The starting design is a 118-residue nanobody directed at bL21, a protein of the large subunit of the bacterial ribosome. It sits across the target's strands, with CDR2 against a neighboring loop and CDR3 running along the sheet. Every structure and outcome here is computed rather than measured, so all talk of binding is prediction.

Target: MYAVINFKGHQYKVKEGDKFVVNRLETEEGKNLTVKEVLMTFDEAETDIKVGHPFVEGGKVELKVLSHRLGDKIRVFKMKAKKRYMRNKGHRQNETVVEVVKIG

Starting nanobody: QVQLVQSGGGLVQAGGSLRLSCAASVRLSDIMVMGWYRQAPGKQRELVADIFSRGTTVYADSGKGRFTISRDNAKNTVYLQMNRLKPEDTAVYYCHALLRGGGGEPAWGQGTQVTVSS

Co-folded model of the target and the binder:
Amino acid sequence: MYAVINFKGHQYKVKEGDKFVVNRLETEEGKNLTVKEVLMTFDEAETDIKVGHPFVEGGKVELKVLSHRLGDKIRVFKMKAKKRYMRNKGHRQNETVVEVVKIG
Amino acid sequence: QVQLVQSGGGLVQAGGSLRLSCAASVRLSDIMVMGWYRQAPGKQRELVADIFSRGTTVYADSGKGRFTISRDNAKNTVYLQMNRLKPEDTAVYYCHALLRGGGGEPAWGQGTQVTVSS
């Protein structure tokens, strides 16, 4: 069983047991969260296909927060709110690793 | 990443027909789902049609009976035949694809405008 979810501005194709990385969440390690913005669900045999309009009614995907971490180093220009200057500094994105624990 | 190259949009009179094409940069056997969404100004992007790897097709009610999705595996291309077009079919049409294997983001084409005039 696969789901396509809309989560934090991105779409992900997922199945139970998948692990993936998102921008840092506030949810604590070991806690679950529920995604209700489910665009479709389908099986590989194509015997149970549901497509949302835009979201599948009653569709949900449960994620478990596995860890929070710093990602790979990247370069970013930071702008103050008034846009008076830029500065070049190294930056590492705060990231959260999640696991797909249940679809449906 | 998969690239999707769309073609075939444009302006057509109500009652007319168009065929949209979407060519993938990978073999269609590597794709689980391929198809079309559309978005009219001020509206949410909505499904038009999908074709799944085993050949199962799914159509939104708005185009059922008028639209036909098909594929040509030799050309790595999916087609949307749109017949009896109505002004309410006016939208930007986006090709999408979901690859086989582990998780990943869907691939999207750049979009093509379809305009149906009365």
């Amino acid at each position: 069983m696969y789901a396509v979810i809309n989560f934090k501005g991105h779409q992900y194709k997922v199945k139970e047991g998948d692990k993936f990385v998102v921008n840092r969440l506030e949810t604590e390690e070991g806690k679950n969260l529920t995604v209700k913005e489910v665009l479709m669900t389908f099986d590989e045999a194509e015997t149970d296909i549901k497509v949302g309009h835009p979201f599948v009614e009653g569709g949900k995907v449960e994620l478990k927060v596995l860890s929070h971490r710093l990602g790979d180093k990247i370069r970013v220009f930071k702008m103050k709110a008034k846009k008076r200057y830029m500065r070049n500094k190294g930056h590492r994105q705060n990231e959260t690793v999640v696991e797909v624990v249940k679809i449906g | 990443q998969v690239q999707l190259v769309q073609s075939g949009g444009g302006l057509v009179q109500a009652g007319g027909s168009l065929r949209l094409s979407c060519a993938a940069s990978v073999r269609l056997s590597d794709i689980m789902v391929m198809g079309w969404y559309r978005q009219a100004p001020g509206k949410q992007r909505e499904l038009v049609a999908d074709i799944f790897s085993r050949g199962t097709t799914v159509y939104a009610d708005s185009g059922k009976g008028r639209f036909t999705i098909s594929r040509d595996n030799a050309k790595n291309t999916v087609y949307l035949q749109m017949n009896r077009l109505k002004p309410e079919d006016t939208a930007v049409y986006y090709c999408h694809a979901l690859l086989r294997g582990g998780g990943g983001e869907p691939a999207w084409g750049q979009g093509t405008q379809v305009t149906v005039s009365s």

Numbering is sequential along each chain, not an antibody scheme. In CDR1, the binder's M32 and V33 rest on target F42. In CDR2, S53, R54 and T56 hydrogen-bond to target E46, with F52 packed alongside. CDR3 makes backbone hydrogen bonds to target K13. Each step mutates the template, meaning the best design so far, and is judged against it.

The first step, F52→I in CDR2, is predicted to destabilize the complex. In the template, the ring lies against target F42, E46 and I49, while the variant has no reliable pose. Isoleucine is also hydrophobic, so the patch may need the breadth of a flat ring.

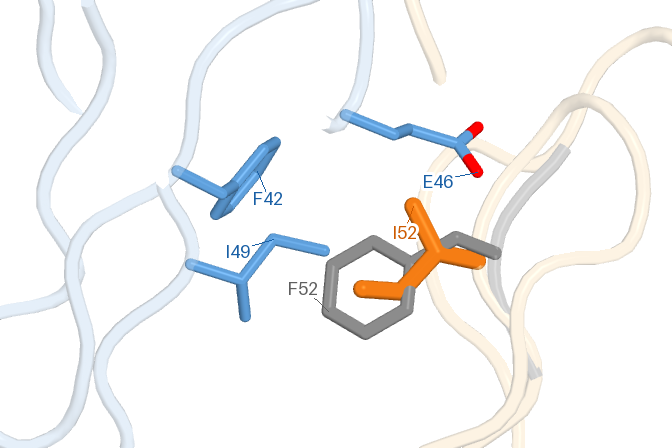
F52→I overlaid on the earlier pose near target F42, E46 and I49, with the old side chain gray, the new one orange and target residues blue. Only one of the repeated predictions is pictured each time, with dashes for its possible hydrogen bonds; a bond that most other predictions lack is treated as absent in the text.

Next come V33→I, T56→I and L99→I, one in each CDR, and together they are predicted to be harmful. No dependable pose emerges. V33 touched target F42, L99 bonded to K13 through its backbone, and T56 bonded to E46 while touching I49. Losing threonine's hydroxyl beside an acid is a plausible cost, but no mutation can be singled out.

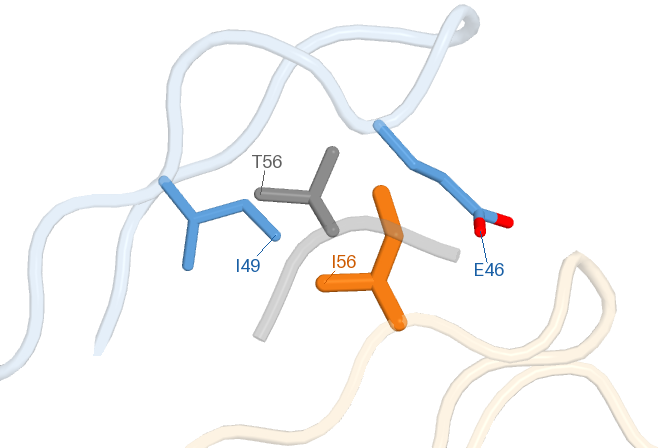
T56→I beside target E46 and I49.

With R54→N in CDR2, the modelled interface deteriorates sharply. Arginine lies along target A45 and E46, bonds to the backbone of E44, and uses its own backbone to hold E46. The variant cannot be placed with confidence. Asparagine probably lacks the reach and positive charge that suit this acidic loop.

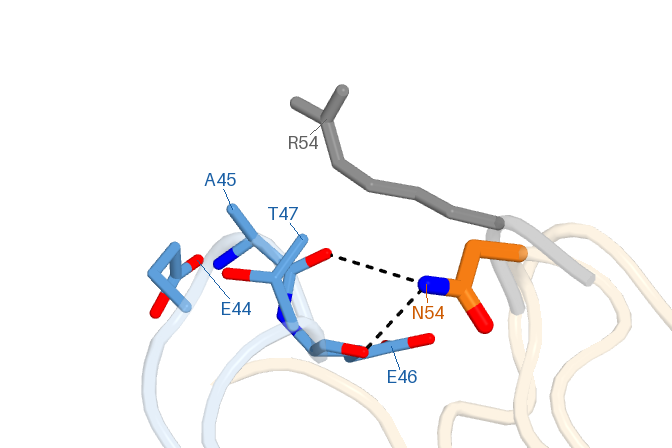
R54→N at the target loop of E44, A45, E46 and T47.

F52→R is predicted to destabilize the complex severely, and leaves the pose uncertain. Although target E46 offers an opposite charge, F42 and I49 are nonpolar and likely make poor neighbors for a charged group.

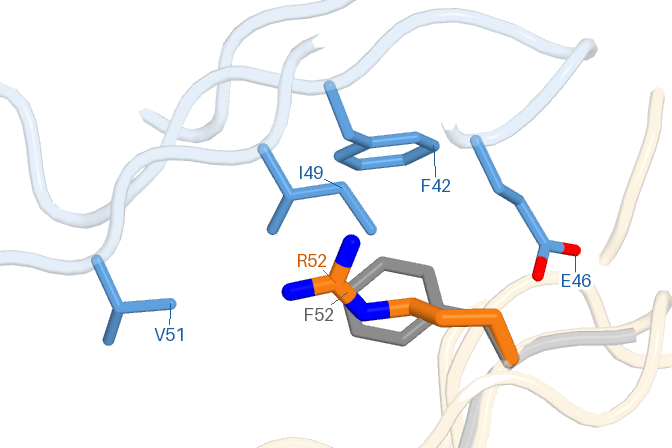
F52→R laid onto the earlier pose, near target F42, E46, I49 and V51.

V33→I, now alone, is predicted to be harmful. Either side chain touches target F42. Elsewhere, the binder's L98 leaves F42 and gains K13, V58 replaces L47 against target V51, and E105 meets Y12. The extra carbon seems to nudge its neighbors, though these exchanges do not clearly explain the decline.

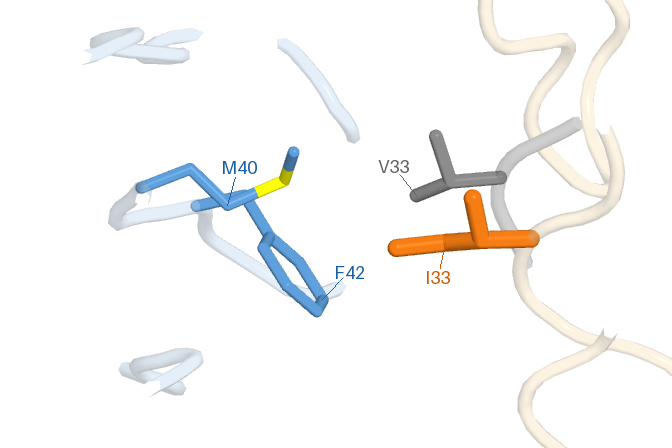
V33→I next to target M40 and F42.

In CDR3, G102→W makes the modelled interface deteriorate. Glycine's backbone bond to target K13 disappears, while tryptophan bonds to D18 and spreads over D18, K19 and F20. Touching more surface is no guarantee of improvement, perhaps because a bulky residue strains a turn that glycine makes easily.

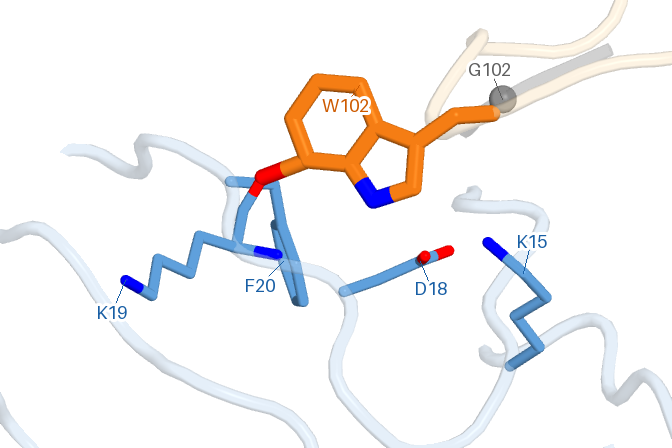
G102→W with target K15, D18, K19 and F20.

Two positions along, G104→A is predicted to stabilize the complex. Alanine preserves the backbone pairing with target K13 and adds contact with Y12. The binder's E105 also settles against Y12 and V58 reaches V51, although G102 lets go of K13. A methyl group may steady this flexible loop while filling a little space. The variant becomes the template.

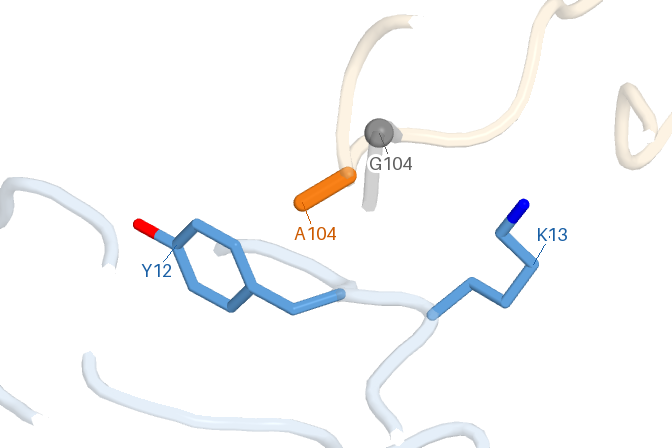
G104→A beside target Y12 and K13.

Back in CDR2, R54→S is predicted to be very harmful. No trustworthy pose remains to replace arginine's hold on target E44, A45 and E46. As with asparagine, a short, neutral polar group appears to be a poor substitute.

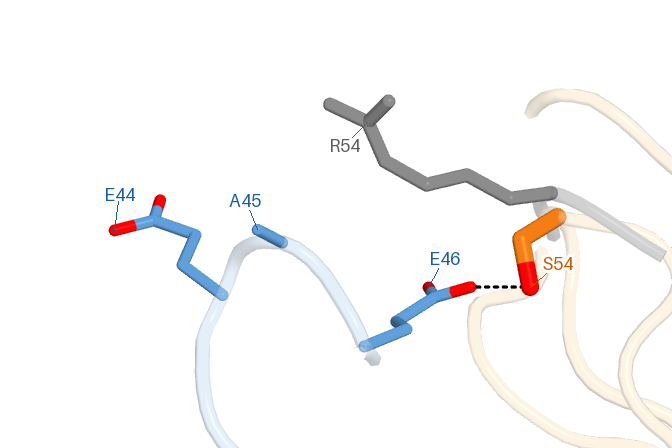
R54→S facing target E44, A45 and E46.

Next door, S53→P is predicted to destabilize the complex. Serine bonds to target E46 through both backbone and side chain, whereas proline only grazes it. Proline has no backbone NH to donate, a likely handicap beside a carboxylate, and added contact between the binder's A104 and target F20 does not compensate.

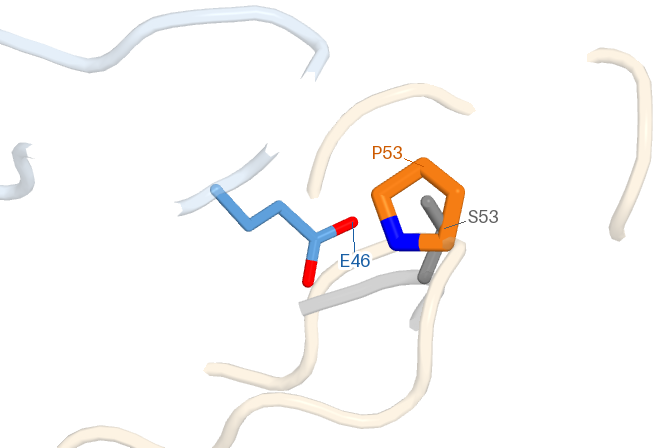
S53→P next to target E46.

The following step combines F52→Y, L98→Y and G103→R, and the modelled interface deteriorates. The nanobody shifts on the target. Y52 gives up target F42 and E46 to sit on I49 and V51, Y98 moves from F42 to M40, and R103 finds no lasting partner where glycine had skimmed K13. The binder's V33 leaves F42 too. Larger side chains may have dislodged the cluster around F42, but their separate effects are unknown.

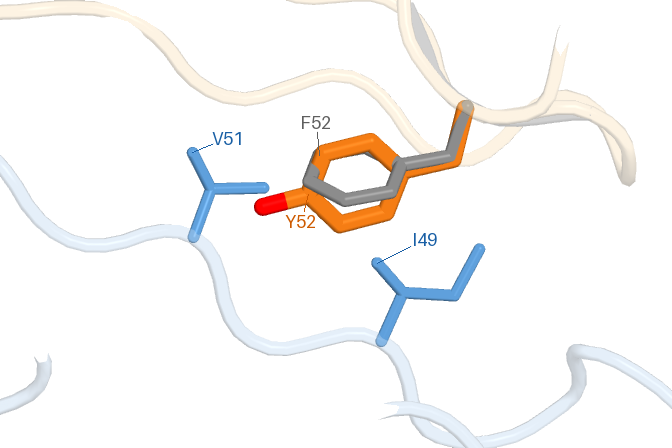
F52→Y near target I49 and V51, with the old binder laid onto the new pose.

Toward the end of CDR3, P106→Y is predicted to be harmful. Tyrosine keeps proline's contact with target Q11 and adds V4, but over in CDR2, T56 loses its backbone bond and packing with E46. Accommodating the ring may tilt the nanobody at that loop's expense.

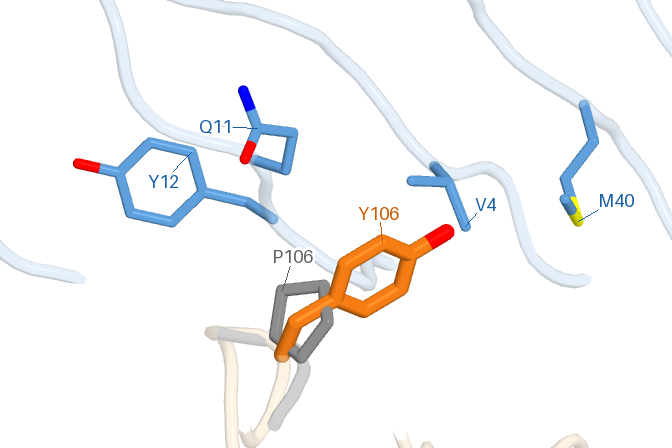
P106→Y among target V4, Q11, Y12 and M40.

At the same position, P106→A is predicted to stabilize the complex greatly. Alanine still touches target Q11 and now pairs with it backbone to backbone. The binder's Y37 and H96 also bond to Q11 and M32 gains K13, while L47 leaves V51 and L98 leaves F42. Replacing proline frees a backbone NH, but tyrosine has one too, so small size is probably what lets the strands close up. This is the new template, carrying A104 and A106.

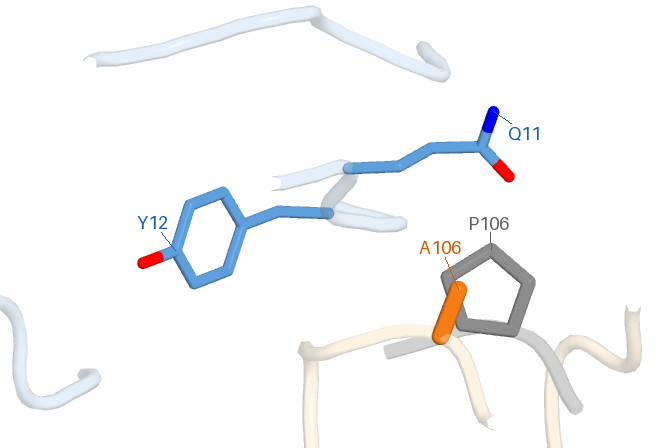
P106→A alongside target Q11 and Y12.

With D50→V in CDR2, the modelled interface deteriorates. Aspartate only brushes target M40, and valine makes no consistent contact. The bond from the binder's Y37 to target Q11 is lost, which suggests that D50 helps indirectly by organizing nearby side chains.

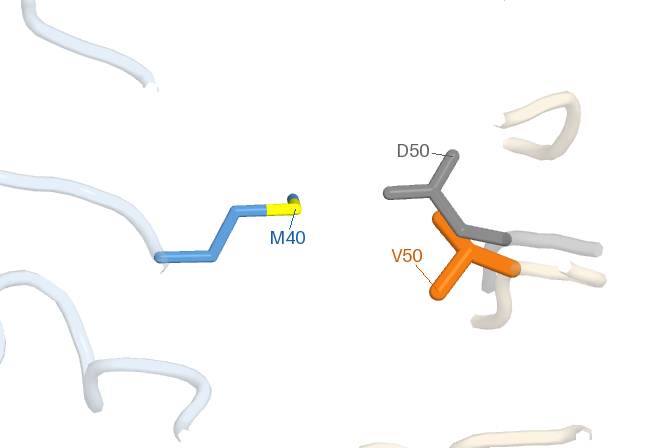
D50→V near target M40.

F52→N, R54→E and V58→P, all in CDR2, are together predicted to be very harmful, and no convincing pose is found. The step removes the ring from target M40, F42, E46 and I49, brings a negative charge to the acidic loop, and puts proline where valine touched V51. Any of these could contribute.

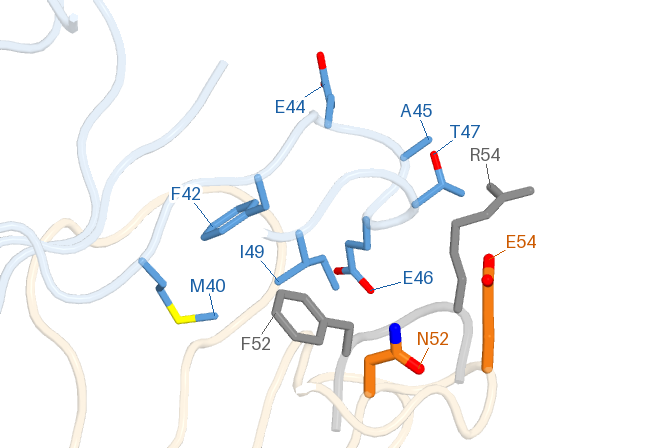
F52→N and R54→E around target M40, F42, E44, A45, E46 and I49.

The combination of V33→I, L98→V and A106→I is predicted to destabilize the complex. I33 stays on target F42, and the shorter V98 retains K13 but loses V4. I106 keeps the backbone pairing with Q11 and extends to V4, Y12 and K13. However, the binder's Y37 and H96 release Q11, with W108 bonding there instead, and F52 loses M40. Crowding at 106 would fit the tyrosine result, but V33→I was unfavorable alone too.

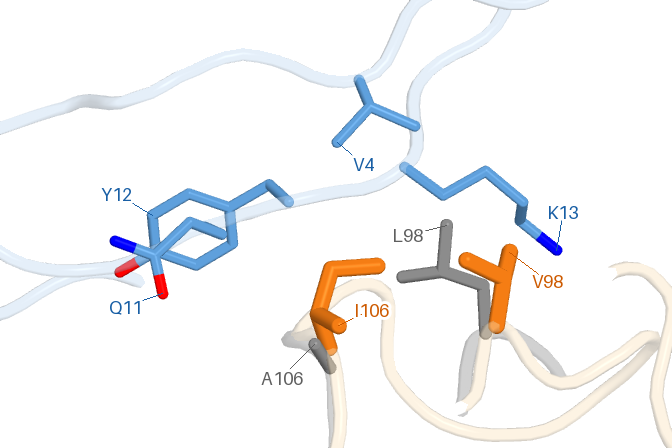
A106→I and L98→V against target V4, Q11, Y12 and K13.

A104→Y is predicted to be harmful. The backbone pairing with target K13 and contact with F20 survive, while the side chain trades Y12 for D18. Again the binder's Y37 and H96 give way to W108 at Q11, and F52 comes off M40. A large side chain on this stretch appears to disturb the fit well beyond its own position.

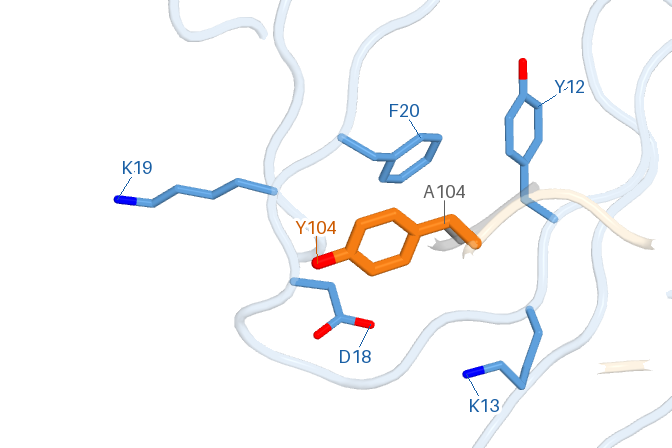
A104→Y with target Y12, K13, D18, K19 and F20.

With V33→I, S53→Y and G103→A together, the modelled interface improves. I33 remains on target F42, and Y53 keeps the backbone bond to E46 without serine's side-chain bond. Where glycine had no steady partner, A103 bonds to D18 through its backbone and nestles against D18 and F20. The binder's G101 and G102 bond to K13 and L98 gains Y12, although A104 loses Y12 and F20. The new contacts cluster in CDR3, but none of the mutations can be credited individually. All three enter the template.

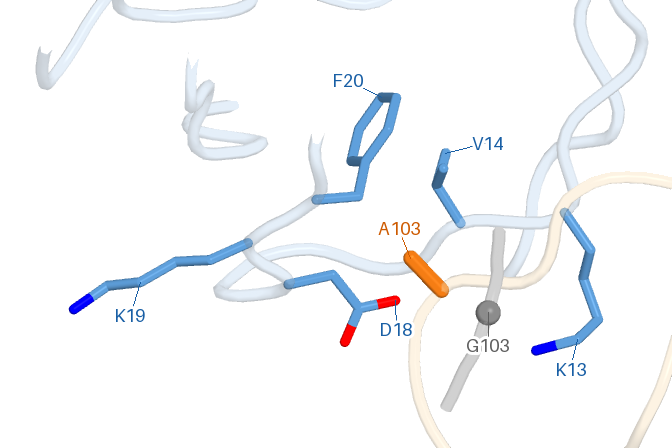
G103→A near target K13, V14, D18, K19 and F20, with the old binder laid onto the new pose.

F52→Y, this time alone, is predicted to destabilize the complex substantially. The ring still meets target F42, E46 and I49 but loses M40. Elsewhere, the binder's M32 slips off K13, V58 leaves V51 and H96 releases Q11. Even an added hydroxyl seems too much for this close-fitting, mostly nonpolar site.

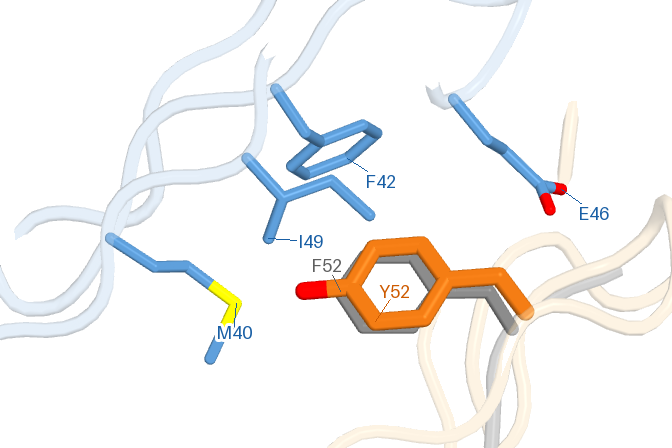
F52→Y against target M40, F42, E46 and I49.

F52→K is predicted to be very harmful as well, and yields no credible pose. Like arginine, lysine swaps a rigid ring for a flexible, charged chain, which is probably ill suited to target M40, F42 and I49.

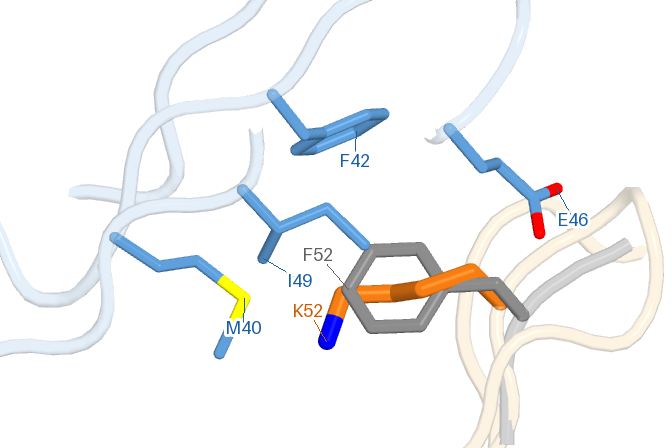
F52→K overlaid on the earlier pose, near target M40, F42, E46 and I49.

The best design overall carries V33→I, S53→Y, G103→A, G104→A and P106→A. Its interface is modelled with confidence, and it is predicted to form a far more stable complex than the starting nanobody.

Final nanobody: QVQLVQSGGGLVQAGGSLRLSCAASVRLSDIMIMGWYRQAPGKQRELVADIFYRGTTVYADSGKGRFTISRDNAKNTVYLQMNRLKPEDTAVYYCHALLRGGAAEAAWGQGTQVTVSS

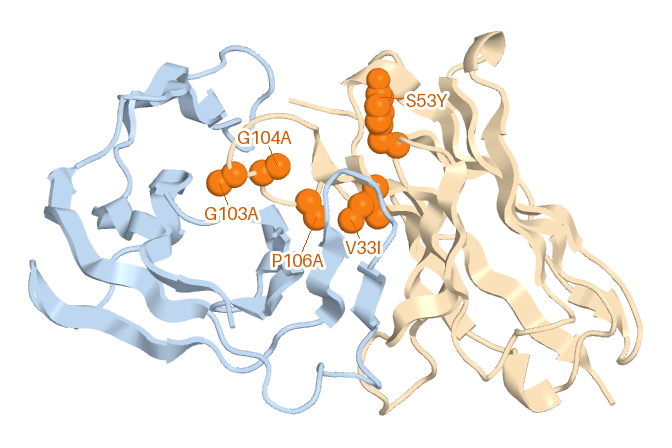
The whole final complex, with the target pale blue, the binder pale orange and the side chains that differ from the start as orange spheres.

On the target's nonpolar patch of M40, F42 and I49, the predictions favor phenylalanine at binder position 52, over isoleucine, tyrosine or a positive charge. At the acidic loop around target E46, they favor a long, positive arginine at 54 and a backbone free to hydrogen-bond at 53. The best design also retains T56 there, and the nearby D50 is preferred to valine despite hardly touching the target.

Along target Q11 to K13, the predictions favor backbone pairing supported by small side chains: alanine at binder positions 104 and 106, with Y37 and H96 able to reach Q11. Alanine also fits at 103, against target D18 and F20, though it was only tried alongside other mutations. The choices to avoid are proline at 53 or 106, short neutral residues at 54, and large aromatics at 102, 104 or 106, which reach more of the target yet give a poorer modelled interface.